Scientist: A methionine on one of the target's helices sits where the nanobody's CDR2 and CDR3 loops meet. The target is a putative sterol carrier protein from Yoonia, or possibly one domain of it.

The target sequence is: MVDLLQRGVDHAPLAGSLKFDSGDDGVIILEDQTVSTVDRDTDCTIKITAPNMAKLIKGKLNPMTGVMTGKLKVSGDARIALKLGELLKS

The starting nanobody is: QVQLVESGGGLVQAGGSLTLSCVASGRTSSIQGMGWFRQAPGKEREFVAAIFLVDGTTNYADSVKGRFTISRDDAKNTVYLQMNSLKPEETAVYYCAAQKELTPPGDPGNYDYWGQGTQVTVSS

Modelled complex:
Amino acid sequence: MVDLLQRGVDHAPLAGSLKFDSGDDGVIILEDQTVSTVDRDTDCTIKITAPNMAKLIKGKLNPMTGVMTGKLKVSGDARIALKLGELLKS
Amino acid sequence: QVQLVESGGGLVQAGGSLTLSCVASGRTSSIQGMGWFRQAPGKEREFVAAIFLVDGTTNYADSVKGRFTISRDDAKNTVYLQMNSLKPEETAVYYCAAQKELTPPGDPGNYDYWGQGTQVTVSS
Repeated sequence: MVDLLQRGVDHAPLAGSLKFDSGDDGVIILEDQTVSTVDRDTDCTIKITAPNMAKLIKGKLNPMTGVMTGKLKVSGDARIALKLGELLKS
Repeated sequence: QVQLVESGGGLVQAGGSLTLSCVASGRTSSIQGMGWFRQAPGKEREFVAAIFLVDGTTNYADSVKGRFTISRDDAKNTVYLQMNSLKPEETAVYYCAAQKELTPPGDPGNYDYWGQGTQVTVSS
């Protein structure tokens, strides 16, 4: 999971900071070209279970379908989440 | 803190049209989505329509699809509900609501801010 995200941001840095928050399973934070598992405040938060995050990153879960079905929730600057969705499609 | 103020309600004949407006003020940059709910006397508050502000994605209750349209004017922090071909059973108080997270739009529990409502009465 971290390796896939790291390869993504190496090619196209994310503007701003984004947290995937999986609750007890921990967090993954993206900022610029870095990937971290140490929790902190970020510009955007996606609340998602680890299995659904794997599907999202592998392109097996459509981001807006995920919101509509409650598989993920977005808070903060949602434009960052949309930009990540664009990067993961390519 | 966000305040929501609805307007445009009133009395209309069956088959008629109304446009509702909802103006948001306060910390509006925290709002991810806005929607409309309605509540008839003795009934639960029910979902009507919603729009996600980040990309304009819309969602409608099945009962209003094709007759109601939700839209927005970001410059005015305003969301509109165009209601066409109104039916007497659509008589209700219509509430504007806003959510701080992008979450399923049909559940009133997913909304953090609510207006005081505007009455719509559809006469037969």

What surrounds that methionine?

Colleague: That is target Met68, and the binder's Phe52, Asn59, Pro104 and Pro105 lie against it. Numbering runs sequentially along each chain, not by an antibody scheme. None of these binders has been made or assayed, so all structures and outcomes are predictions. Each round makes substitutions in the parent, the best design so far.

Scientist: The first round changes the binder's Thr57 to Ile and Asn59 to Leu, both in CDR2. What happens?

Colleague: Thr57 has no steady partner, while Asn59 rests on target Met68. The pair is predicted to be deleterious, so the parent stays. Ile57 reaches target Met64 and Leu59 still meets Met68, so the contacts don't explain the loss.

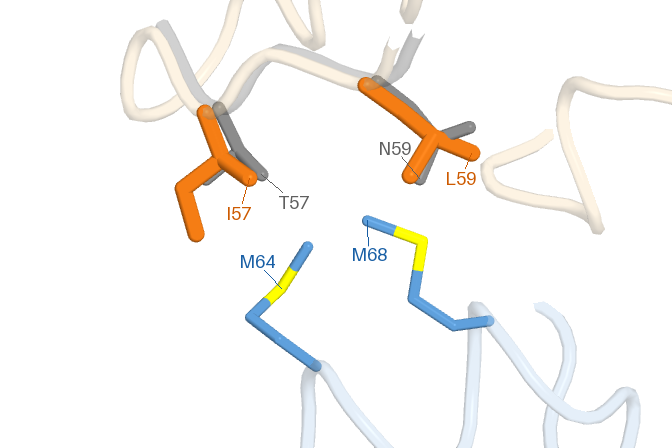
Thr57 to Ile and Asn59 to Leu beside target Met64 and Met68, with old side chains gray, new ones orange and target residues blue. Throughout, dashed lines are the polar contacts of just the one model drawn; the text follows the consensus of the predictions, so the two can differ.

Scientist: What about Phe52 to Met?

Colleague: This CDR2 ring lies on a helical patch of the target formed by Met64, Val67 and Met68. Replacing it is predicted to be strongly deleterious, and no reliable binding pose emerges. A flexible chain probably cannot stand in for the broad, rigid ring.

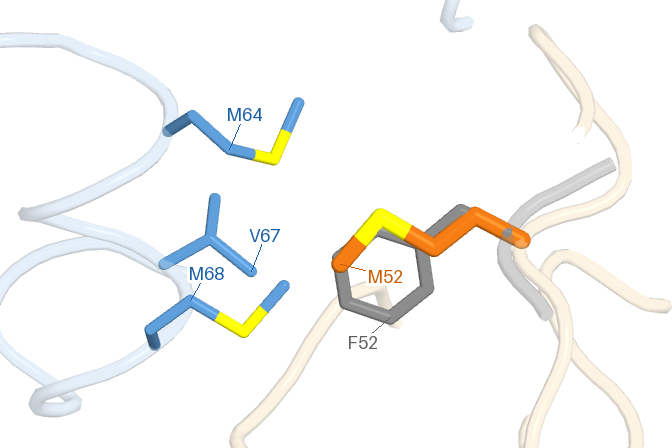
Phe52 to Met, with target Met64, Val67 and Met68.

Scientist: And Phe52 to Leu, on the same patch?

Colleague: That too is predicted to be strongly deleterious, so Phe52 stays. The binder again cannot be placed with confidence. Both replacements are hydrophobic, which suggests that the ring's size or flatness matters as well.

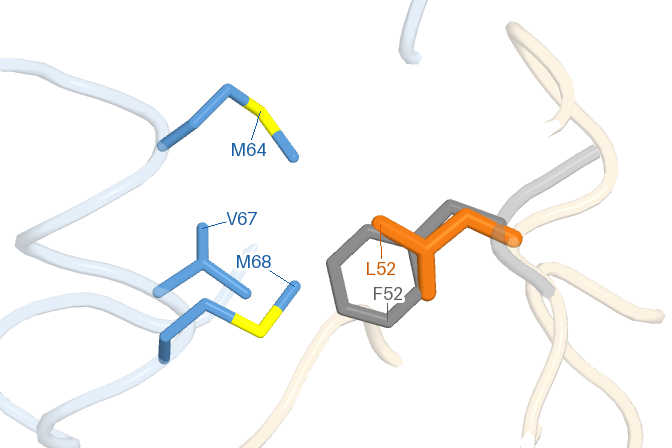
Phe52 to Leu, with target Met64, Val67 and Met68.

Scientist: In CDR3, how does Thr103 to Ser fare?

Colleague: Thr103 leans on Lys73, in a target strand. The substitution is predicted to be beneficial, and Ser103 enters the parent. Serine keeps the same contact, so the cause is unclear, though losing threonine's beta branch may let the loop settle more easily.

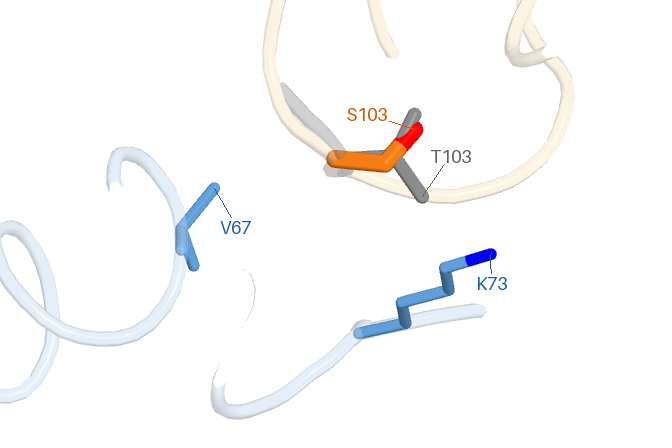
Thr103 to Ser, with target Val67 and Lys73.

Scientist: Next is Val54 to Met, in CDR2.

Colleague: Val54 nestles against the target's helical Ala78, Arg79 and Leu82. Methionine is predicted to be strongly deleterious and is not kept. The pose becomes uncertain, perhaps because the longer chain overfills a spot suited to valine.

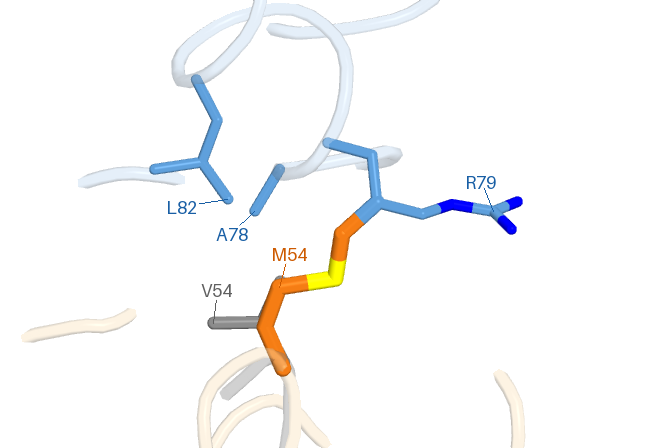
Val54 to Met, with target Ala78, Arg79 and Leu82.

Scientist: What does Gly106 to Arg do?

Colleague: Gly106, in CDR3, makes no lasting contact with the target. The change is predicted to be neutral, and the parent keeps glycine. Arginine finds no steady partner either, which probably explains why its bulk and charge matter so little.

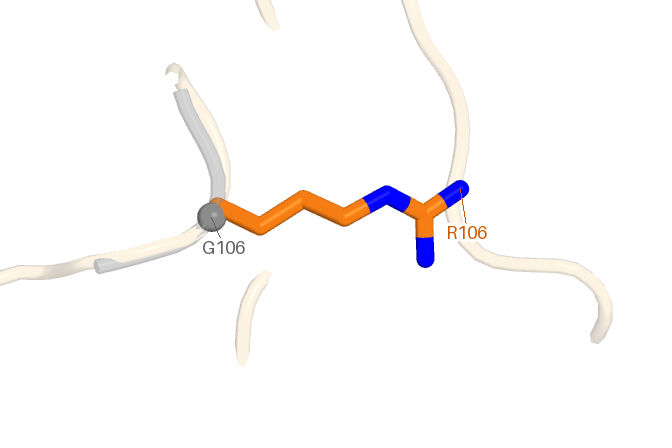
Gly106 to Arg, with no target residue close enough to draw.

Scientist: And Leu102 to Ile?

Colleague: Leu102, in CDR3, touches target Val67 and Val74, and its backbone hydrogen-bonds to that of Val74, a strand residue. The swap is predicted to be strongly deleterious, so leucine remains. There is no trustworthy pose to inspect, but branching closer to the backbone might disturb either the packing or that bond.

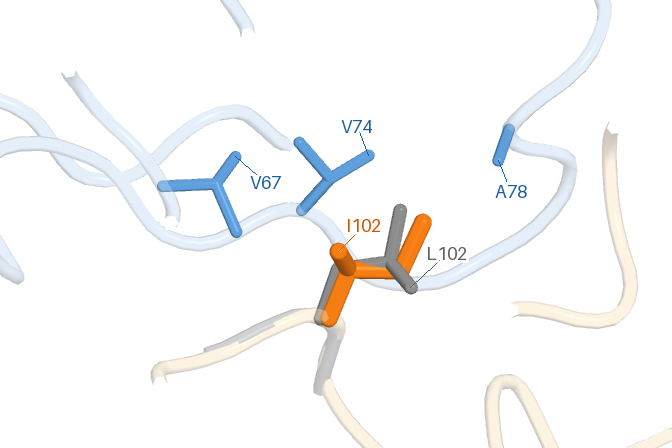
Leu102 to Ile, with target Val67, Val74 and Ala78.

Scientist: How about Lys100 to Arg, in the same loop?

Colleague: Lys100 only grazes target Val74 and Ser75. Arginine is predicted to be neutral and is not carried forward. It brushes the same residues with the same charge, so presumably little changes for the target.

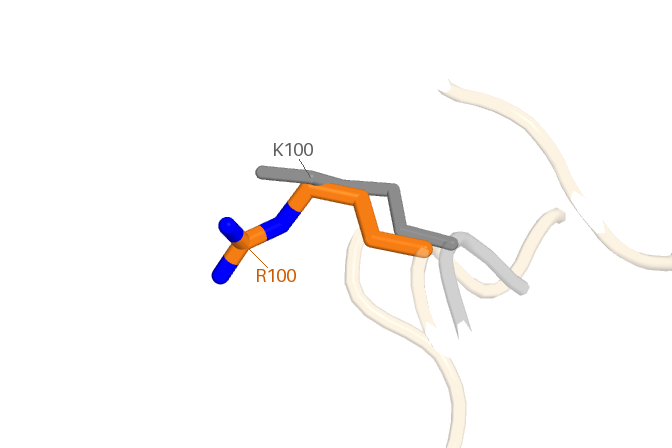
Lys100 to Arg, with no target residue near enough to show.

Scientist: Back in CDR2, what comes of Asp55 to Asn?

Colleague: Asp55 skims target Met64 and Leu82. This substitution is predicted to be beneficial and joins the parent, alongside Ser103. Asn55 settles against Leu82, plausibly because a neutral amide is easier than a charged carboxylate to hold beside a hydrophobic surface.

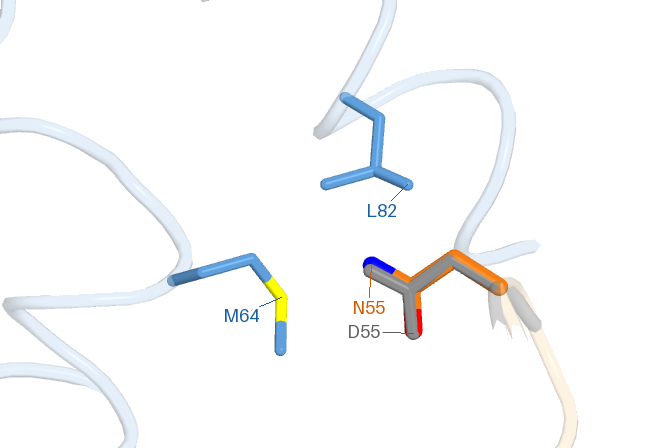
Asp55 to Asn, with target Met64 and Leu82.

Scientist: That parent now receives Val54 to Met together with Lys100 to Arg.

Colleague: Val54 sits on target Ala78, Arg79 and Leu82, while Lys100 is at the fringe of Val74 and Ser75. Together the substitutions are predicted to be strongly deleterious, and both are dropped. Met54 retains Ala78 and Leu82 but loses Arg79, and Arg100 stays peripheral. The earlier single substitutions point to methionine as the cause.

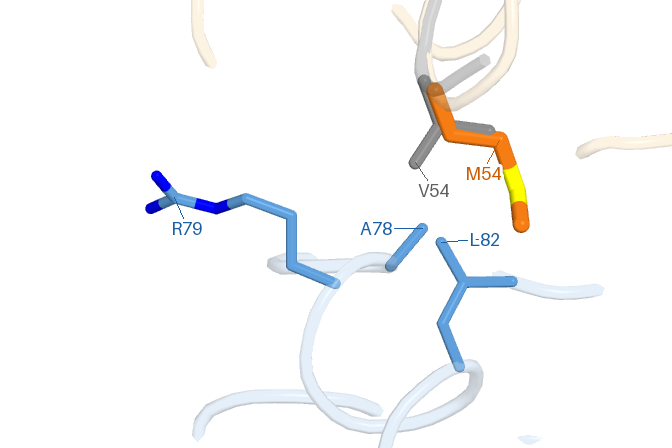
Val54 to Met, with target Ala78, Arg79 and Leu82.

Scientist: And Val54 to Met alone, in this parent?

Colleague: Taking valine off that same patch is again predicted to be strongly deleterious. Met54 touches target Ala78 and Leu82 without Arg79, as before. Methionine is therefore enough to cause the loss, probably through a poorer fit.

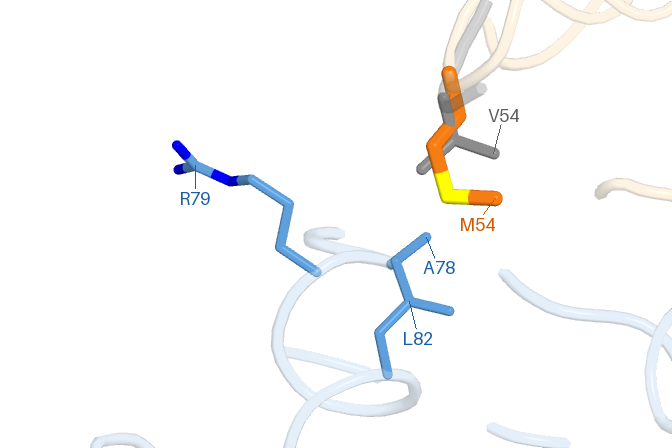
Val54 to Met beside target Ala78, Arg79 and Leu82.

Scientist: Then Lys100 to Arg alone?

Colleague: Lysine still hardly reaches target Val74 and Ser75, and the exchange is predicted to be neutral, leaving the parent unchanged. Arginine's contact is just as faint, which suggests either residue serves here.

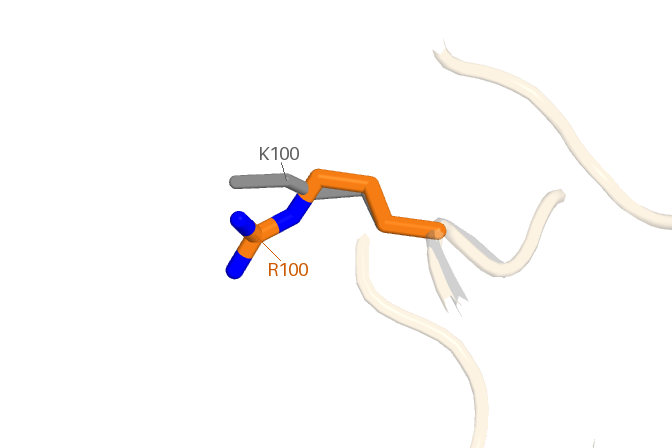
Lys100 to Arg, with no target residue within drawing range.

Scientist: What follows from Val54 to Glu with Leu102 to Val?

Colleague: Val54 covers target Ala78, Arg79 and Leu82, and Leu102 holds Val67 and Val74, with its backbone bond to the latter. The combination is predicted to be strongly deleterious and is discarded. No dependable pose results. Glutamate may put charge on a largely nonpolar patch, and valine may be too short at 102, but their effects can't be separated.

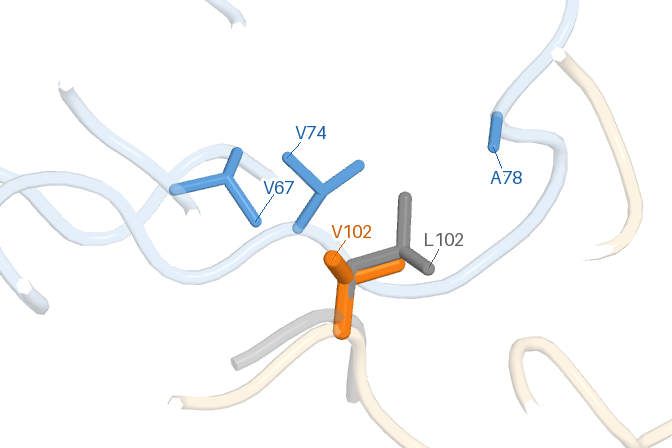
Leu102 to Val, with target Val67, Val74 and Ala78.

Scientist: What about Gln32 to Asn with Ser103 to Trp?

Colleague: Gln32, in CDR1, hydrogen-bonds to the backbone of target Gly76, and Ser103 rests on Lys73. This pair is predicted to be beneficial, and both pass into the parent. Asn32 keeps the bond, while Trp103 spreads over Lys73 and the target loop residues Gly70 and Leu72.

Elsewhere, binder Thr57 now meets target Met64. Binder Glu101 gives up its packing and salt bridge with target Lys47, gaining a salt bridge to Lys73 and a hydrogen bond to Ser75. The indole's broad surface may help, but neither substitution appears alone, so neither can take the credit.

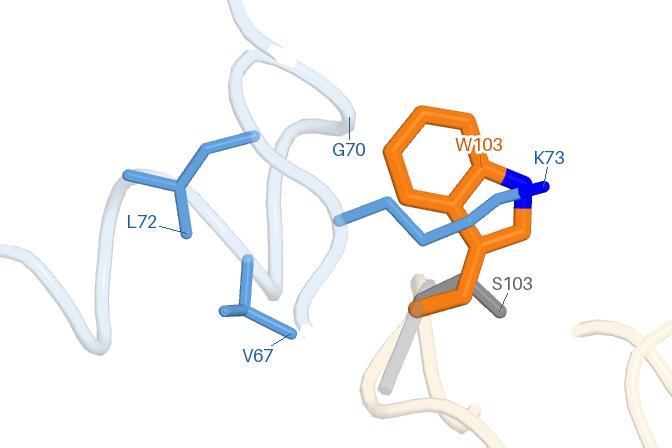
Ser103 to Trp, with target Val67, Gly70, Leu72 and Lys73.

Scientist: How do Asn55 to Phe and Leu102 to Ile do together?

Colleague: In this parent Asn55 only brushes target Met64 and Leu82, and Leu102 has its usual hold on Val67 and Val74. The result is predicted to be strongly deleterious, so the parent stands. Phe55 lies against Met64 and Leu82, and Ile102 preserves leucine's contacts, backbone bond included, but binder Pro104 comes off target Met68. Isoleucine is suspect from its earlier round, perhaps because it shifts CDR3, though phenylalanine may contribute.

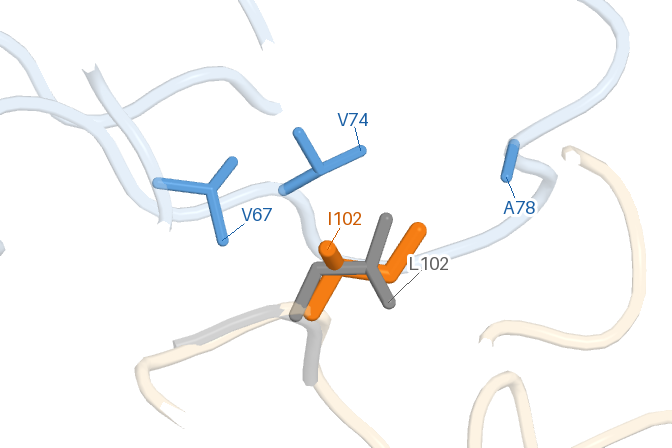
Leu102 to Ile, with target Val67, Val74 and Ala78.

Scientist: And Asn32 to Asp with Val54 to Pro?

Colleague: Asn32 bonds to the backbone of target Gly76, and Val54 still lies on Ala78, Arg79 and Leu82. Changing both is predicted to be strongly deleterious, and neither is kept. With no convincing pose, the reasons are guesses: aspartate lacks the amide's hydrogen-bond donor, and proline could distort CDR2.

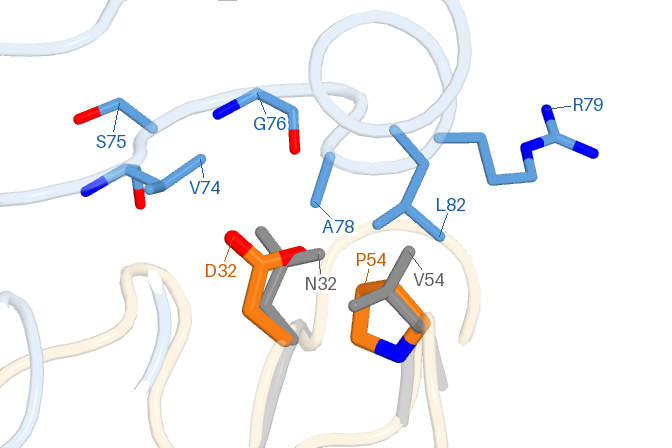
Asn32 to Asp and Val54 to Pro, laid onto the parent's pose, with target Val74, Ser75, Gly76, Ala78, Arg79 and Leu82.

Scientist: Which design is best overall?

Colleague: The one carrying Gln32 to Asn, Asp55 to Asn and Thr103 to Trp, the last by way of serine. Relative to the start, the set is predicted to be strongly beneficial, and the modelled interface is confident.

Its sequence is: QVQLVESGGGLVQAGGSLTLSCVASGRTSSINGMGWFRQAPGKEREFVAAIFLVNGTTNYADSVKGRFTISRDDAKNTVYLQMNSLKPEETAVYYCAAQKELWPPGDPGNYDYWGQGTQVTVSS

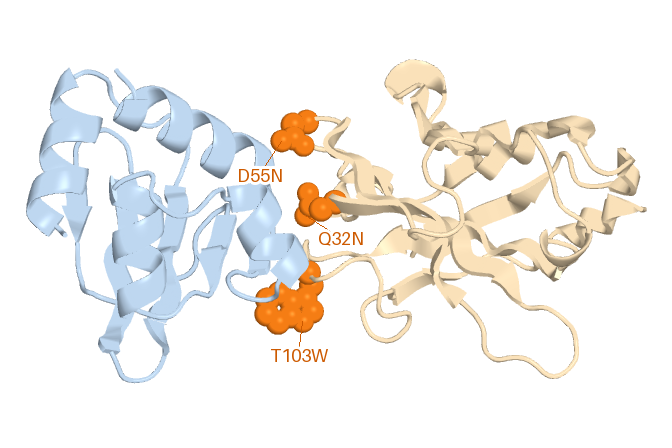
The whole final complex, with the target pale blue, the binder pale orange and side chains that differ from the start as orange spheres.

Scientist: So what does this target want from a binder?

Colleague: The predictions favor closely fitted hydrophobic side chains. That means aromatic Phe52 on target Met64, Val67 and Met68, compact Val54 on Ala78, Arg79 and Leu82, and Leu102 on Val67 and Val74, with its backbone bond. The binder's Thr57, Asn59, Pro104 and Pro105 complete the cover over the two methionines.

Around that core, they favor neutral asparagine over aspartate at 55. They also favor, as a pair, Asn32 bonding to target Gly76 and a broad Trp103 across Gly70, Leu72 and Lys73, with binder Glu101 engaging Lys73 and Ser75. Arginine at 100 or 106 brings no predicted gain.

They disfavor methionine or leucine at 52, methionine at 54, isoleucine at 102, and Ile57 with Leu59. Glu54, Pro54, Val102, Asp32 and Phe55 appear only in deleterious pairs, so the case against each is less certain. At the core of this site, shape seems to matter enough that even similar hydrophobic residues are not interchangeable.